# Changing a minibinder against a bulb-type lectin domain

The target is a bulb-type lectin domain-containing protein from Aquirhabdus.

Target sequence: MAEKGSMLTLGQRLSAGDSLISPLGNFRLLMQLNGNLVIYARSNHSIVWQSHTTGAGNWALLQSDGNFVVYDPEGSLPLWHSETGRDKVSAERFIALQDDSNLVIYDPSLAPVWSSLGGVVP

Starting binder: MPFPFDPGNTAKYFRFFMQNPRRVKEDPELRRAFREFFRYMRRTYPRSGAARAAEDLYRYLDA

Predicted complex (target, then binder):
């Protein structure tokens, strides 16, 4: 079980029990052992966002196509995804957990592609 | 400090600073570099979520 900083780059994953912590420590993104991917406020443990996925051993991946996906343990079923996958490999997207509670997929120009508060950005 | 800022690497600087808040707070050279980066972000992307996220770190430096 590892805290992986505040960001993932392409190809990085959160295994069950792994987490991100926002830069100032106010929020945690946790890949829970029950298979839910959850952002919560560390001050009061309230849930601010969740994938609503279930299943022991689920895991999350920022894929090379730029999609952020929660998979079942075998990697055969996409249980939730950000809907940001592209036909071509998405270069240099990264995902950041922020101290405003938002989880954001950014492109290389710092344009948001998706956020937990707003969904897919047109 | 990286001199000058490379406009093609703005996201690289954003990732570095936002992943290293303690280093930025504790190192005078990194504090100065971040303040210059933040002014650049505010001028160039005044309404962006990334600029607002960087503002949280900026305020943390002065707390």
């Amino acid at each position: 079980m590892a805290e992986k900083g505040s960001m993932l780059t392409l190809g990085q994953r959160l295994s069950a029990g792994d987490s991100l912590i926002s830069p100032l420590g106010n929020f945690r993104l946790l890949m829970q052992l029950n298979g839910n991917l959850v952002i919560y406020a560390r001050s009061n443990h309230s849930i601010v966002w969740q994938s609503h996925t279930t299943g022991a051993g689920n895991w999350a991946l920022l894929q090379s196509d730029g999609n952020f996906v929660v998979y079942d343990p075998e990697g055969s079923l996409p249980l939730w995804h950000s809907e940001t996958g592209r036909d071509k490999v998405s270069a240099e997207r990264f995902i950041a957990l922020q101290d405003d509670s938002n989880l954001v997929i950014y492109d290389p120009s710092l344009a948001p592609v998706w956020s937990s508060l707003g969904g897919v950005v047109p | 400090m990286p001199f000058p800022f490379d406009p093609g690497n703005t996201a690289k600087y954003f990732r570095f600073f936002m992943q290293n808040p303690r280093r930025v707070k504790e190192d005078p050279e990194l504090r100065r570099a971040f303040r210059e980066f933040f002014r650049y972000m505010r001028r160039t992307y005044p309404r962006s979520g990334a600029a607002r996220a960087a503002e949280d770190l900026y305020r943390y430096l002065d707390a």

All structures and binding changes here are computed predictions, not experimental observations.

## 1. Q19Y

Is Q19Y a neutral change for predicted binding? No, it is strongly detrimental. Gln19, in the binder's first helix, rests against the target's Met7. With tyrosine there, the mutant has no reliably modelled binding position, perhaps because the rigid ring fits poorly. Gln19 stays.

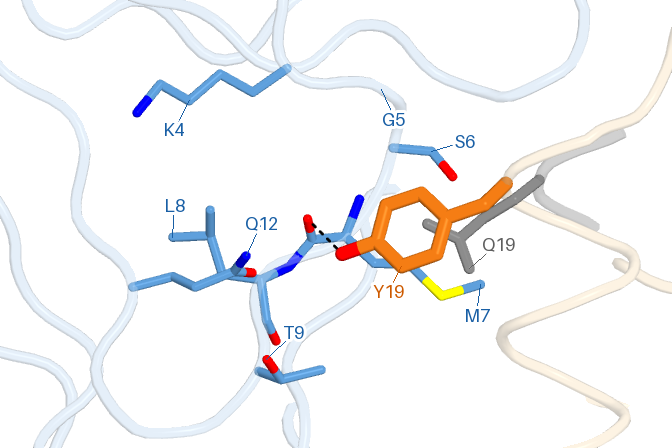
Q19Y near the target's Ser6, Met7 and Thr9, with the old side chain gray, the new one orange and target residues blue. Only one of the repeated predictions is pictured each time, with dashes for its possible hydrogen bonds; the text goes by what most predictions agree on, which may be fewer bonds.

## 2. D56I

Should you expect better or worse binding from D56I? Better. In the fourth helix, Asp56 only grazes the target's Leu24, Asp99 and Asp100, whereas isoleucine packs against both aspartates. Removing a negative charge beside them probably relieves repulsion. The binder's Arg52 also gains a salt bridge to Asp100 and its Pro21 reaches Leu24, though its Ala11 loses the target's Pro108. This mutant becomes the working design.

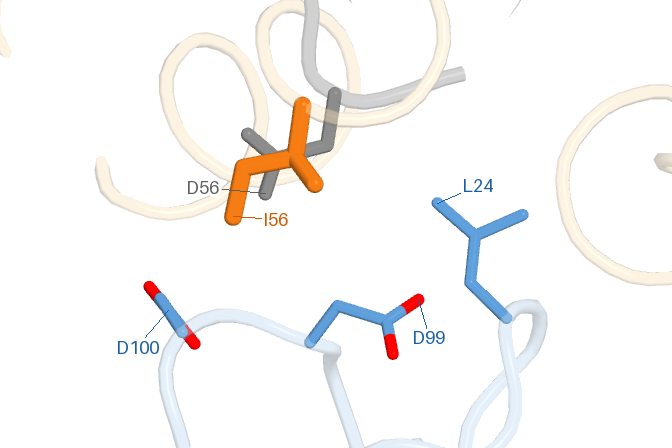
D56I with the target's Leu24, Asp99 and Asp100.

## 3. R15Y

Does R15Y weaken predicted binding? Yes, greatly. Arg15, in the first helix, lies against the target's Met7 and Phe94. Tyrosine keeps both and adds Thr9, while the binder's Gln19 gains a hydrogen bond to the target's Ser6. These contacts do not explain the loss, but a stiff ring may suit the site less than a flexible chain. Arg15 stays.

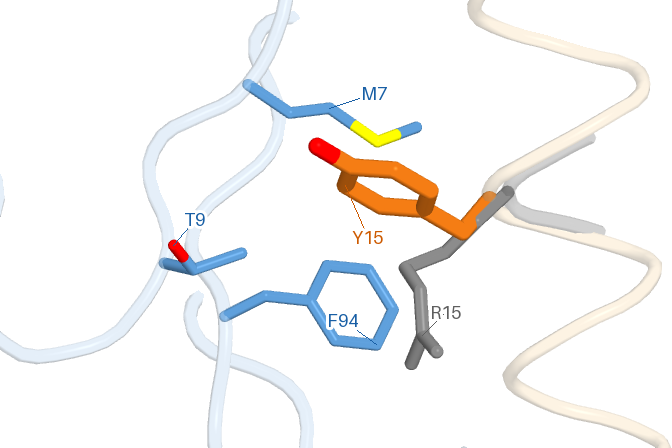
R15Y with the target's Met7, Thr9 and Phe94.

## 4. Y45F

Is Y45F neutral in the prediction? Yes, essentially. This binder loop position only brushes the target's Ser109 with either ring, so the hydroxyl seems to contribute little. The change is not kept.

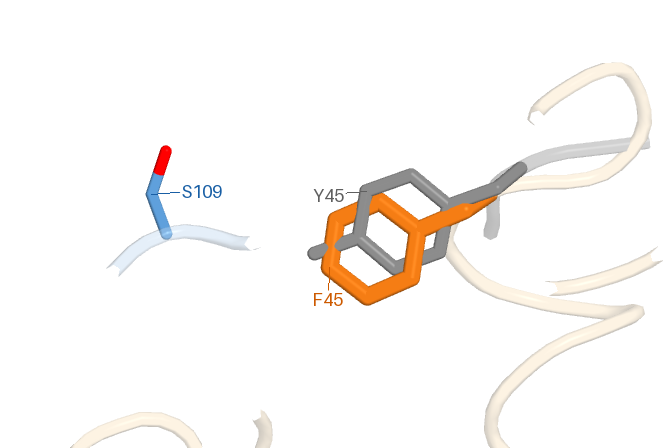
Y45F beside the target's Ser109.

## 5. F14L

If you ordered F14L, would you expect tighter or looser binding? Much looser. Phe14, in the first helix, sits against a hydrophobic patch formed by the target's Met7, Phe94, Tyr106 and Leu110. With leucine, no dependable complex emerges. A smaller, nonaromatic side chain probably cannot span the patch, and Phe14 remains.

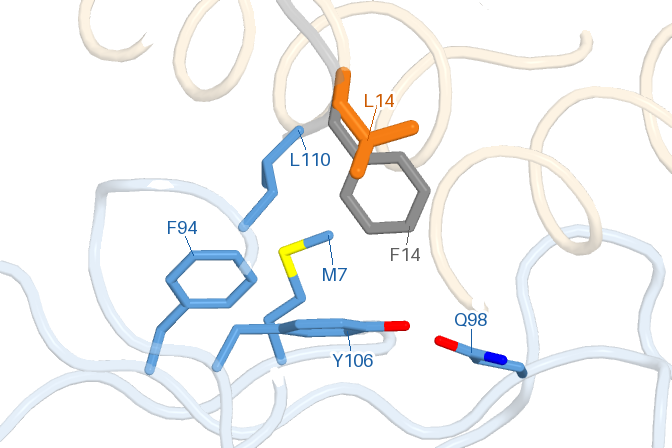
F14L among the target's Met7, Phe94, Tyr106 and Leu110.

## 6. M41V

Does M41V make a weaker binder in the model? No, binding is about the same. Met41, in the third helix, touches the target's Leu110, which the shorter valine does not consistently reach. The binder's Thr10 now packs against Leu110, possibly compensating. The working design keeps methionine.

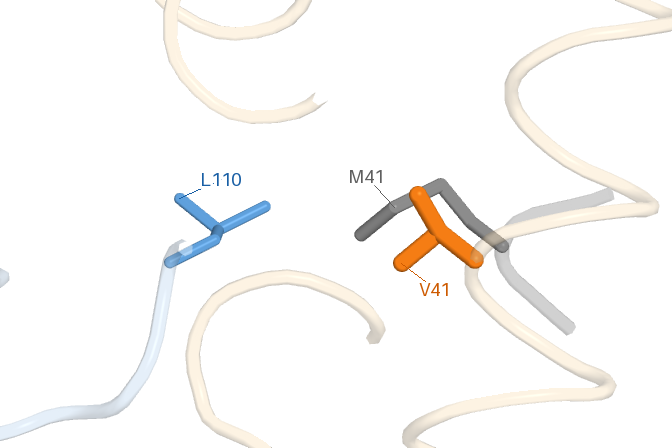
M41V near the target's Leu110.

## 7. Y60W

Does Y60W leave predicted binding unchanged? No, it improves it. Both residues lean from the fourth helix onto the target's Leu24. The partner is the same, but tryptophan's larger ring system plausibly covers this hydrophobic side chain better. Trp60 joins the working design.

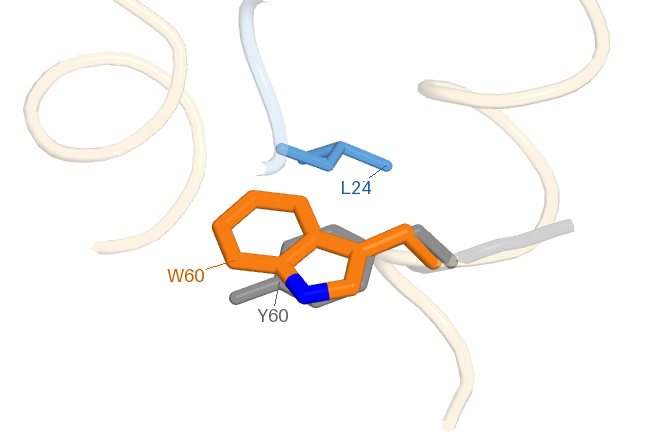
Y60W against the target's Leu24.

## 8. R52H

Is the R52H mutant predicted to bind better or worse? Neither, it is about the same. In the current working design, Arg52 of the fourth helix only skims the target's Asp100, so its earlier salt bridge appears unreliable. Histidine packs against Asp100 without a clear benefit, and arginine stays.

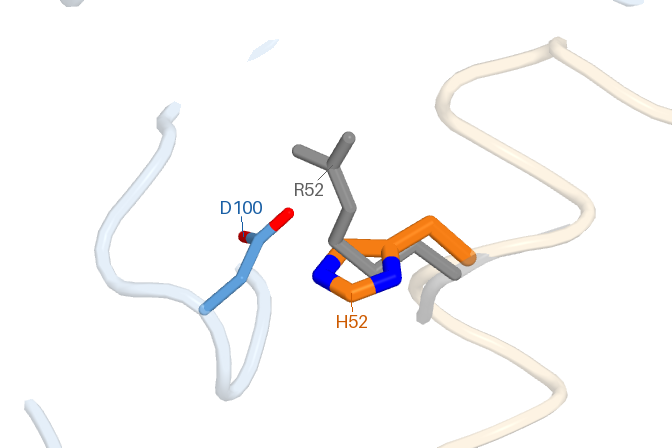
R52H beside the target's Asp100.

## 9. I56D

Is I56D expected to weaken binding? Yes. Restoring the binder's original aspartate trades packing against the target's Asp99 and Asp100 for glancing contact. This supports the idea that a negative charge is unwelcome here, although packing and charge effects cannot be separated. Ile56 remains.

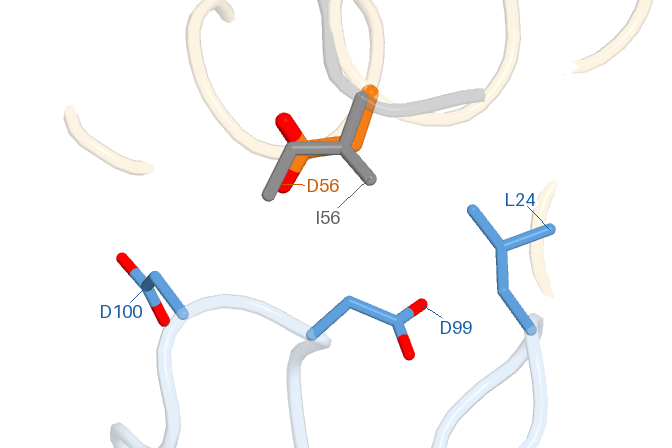
I56D with the target's Leu24, Asp99 and Asp100.

## 10. G49P

Is G49P neutral as far as modelled binding goes? No, it is highly beneficial. Gly49, near the start of the fourth helix, hardly meets the target's Gln98 and Tyr106. Proline packs against the target's Pro112 and makes a backbone hydrogen bond to Gln98, though the binder's Met18 loses the target's Pro23. Proline often suits the first turn of a helix, and here it may steady the backbone while adding nonpolar contact. The change is carried forward.

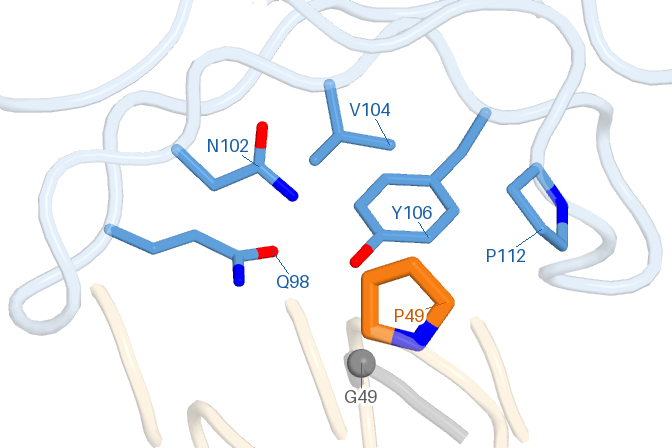
G49P with the target's Gln98, Tyr106 and Pro112.

## 11. R15M

Would an R15M mutant be expected to bind better or worse? About equally. Methionine preserves the binder's contacts with the target's Met7 and Phe94. Given the tyrosine result, this position seems to want a long, flexible chain, with positive charge optional. The working design retains Arg15.

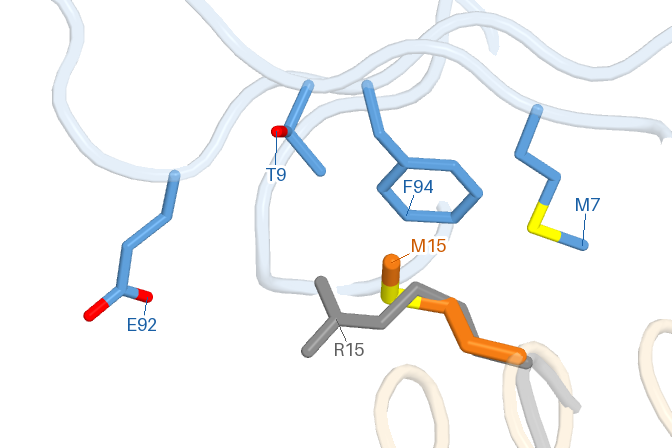
R15M with the target's Met7 and Phe94.

## 12. L61A

Does L61A reduce predicted binding? No, it is essentially unchanged. Neither leucine nor alanine at this fourth-helix position makes lasting contact with the target, which probably explains the tolerance. Leu61 stays.

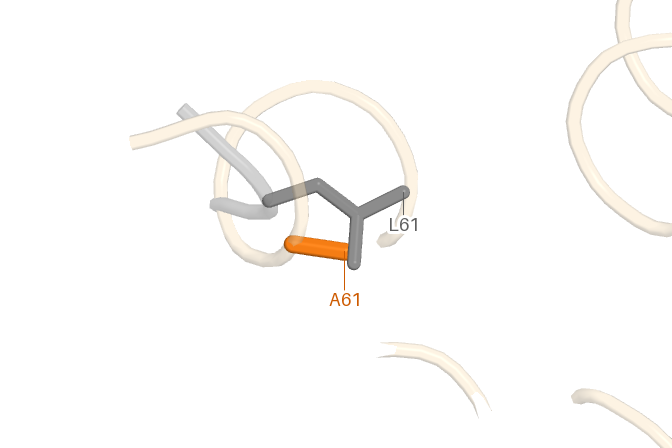
L61A, with no target residue close enough to draw.

## 13. A50D

Is A50D a neutral change in the model? No, it is severely detrimental. Ala50, in the fourth helix, nestles against the target's Tyr106 and Leu110 and forms a backbone hydrogen bond to Tyr106. The mutant yields no trustworthy bound arrangement. Aspartate likely crowds this spot and buries a charge against hydrophobic side chains. Ala50 is retained.

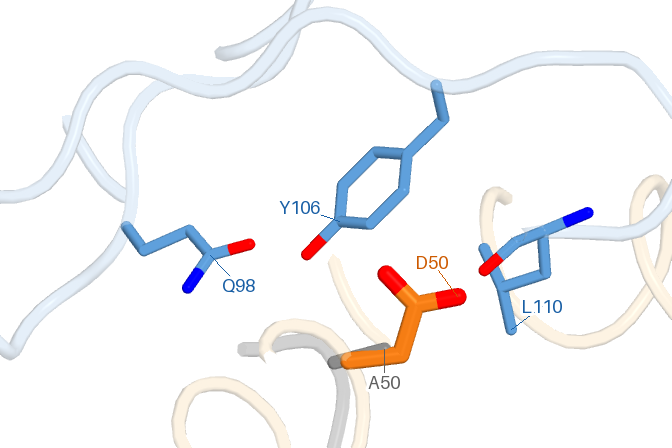
A50D laid onto the earlier design's pose, with the target's Gln98, Tyr106 and Leu110.

## 14. T44V

Should you expect T44V to bind better or worse? Neither, there is little difference. This third-helix position has no persistent target contact before or after a hydroxyl gives way to a similarly sized methyl group. Thr44 stays.

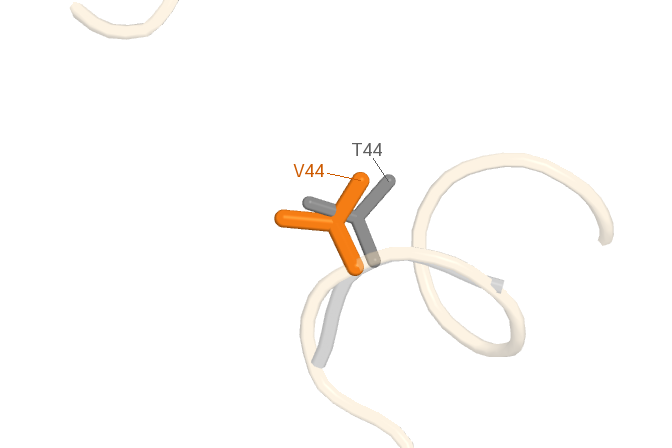
T44V, with no target residue near enough to show.

## 15. F14V

Does F14V make a weaker binder by prediction? Yes, far weaker. Valine keeps only the target's Leu110, losing Met7, Phe94 and Tyr106. The binder's Met18 and Pro49 pick up the target's Pro23 and Val104, respectively, but that is not enough. As with leucine, a smaller side chain apparently leaves the patch underfilled. Phe14 stays.

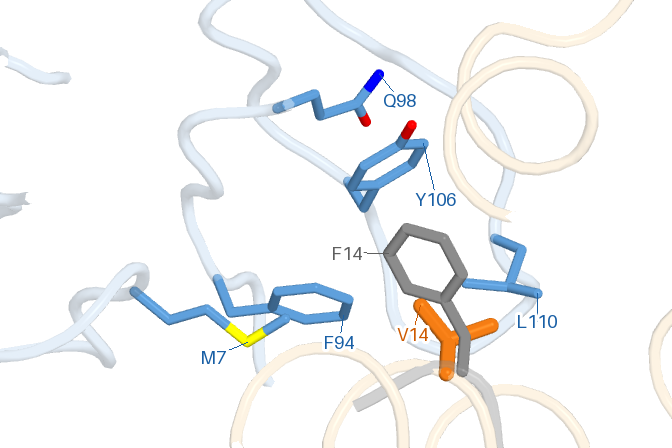
F14V among the target's Met7, Phe94, Tyr106 and Leu110.

## 16. T10P

Is T10P neutral for computed binding? Yes, roughly. In the first helix, proline turns a light touch on the target's Leu110 into packing, but the added contact brings no clear gain. The change is not adopted.

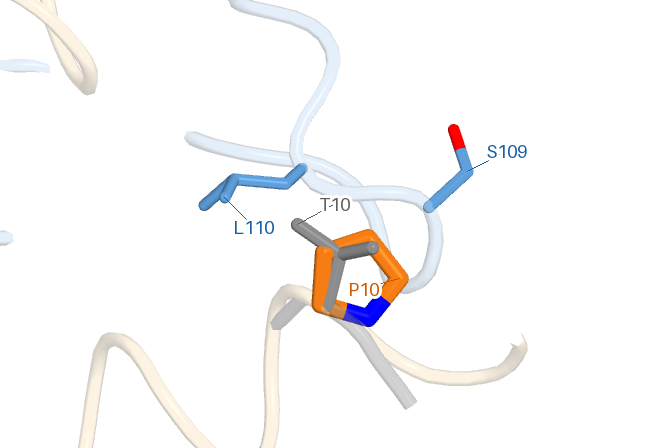
T10P beside the target's Ser109 and Leu110.

## What this target wants

The best design combines D56I, Y60W and G49P. It has a confidently modelled interface and is predicted to bind far better than the starting binder.

Final binder: MPFPFDPGNTAKYFRFFMQNPRRVKEDPELRRAFREFFRYMRRTYPRSPAARAAEILYRWLDA

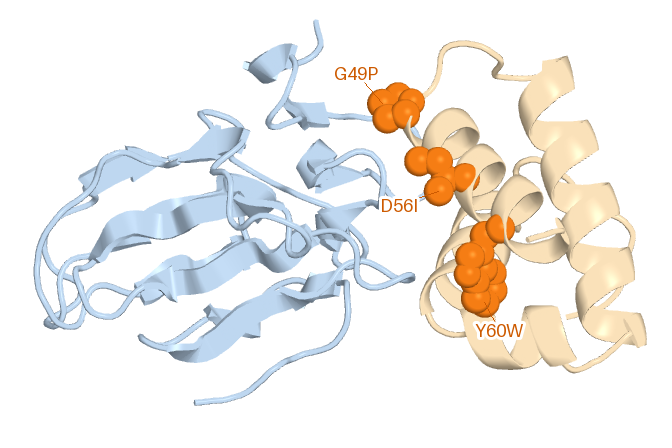
The final complex, with the target pale blue, the binder pale orange and side chains that differ from the start as orange spheres.

The predictions favor an interface carried by the binder's first and fourth helices. In the first, keep the aromatic Phe14 against the target's Met7, Phe94, Tyr106 and Leu110, with a flexible arginine or methionine at position 15 and glutamine at 19. In the fourth, they favor proline at 49 by the target's Gln98 and Pro112, and a small alanine at 50 against Tyr106 and Leu110. They also favor uncharged isoleucine at 56 beside Asp99 and Asp100, and a large tryptophan at 60 over Leu24.

The same predictions argue against shrinking the binder's Phe14, placing tyrosine at 15 or 19, or placing aspartate at 50 or 56. Binder positions 10, 41, 44, 45, 52 and 61 tolerate the changes tried, with no clear gain.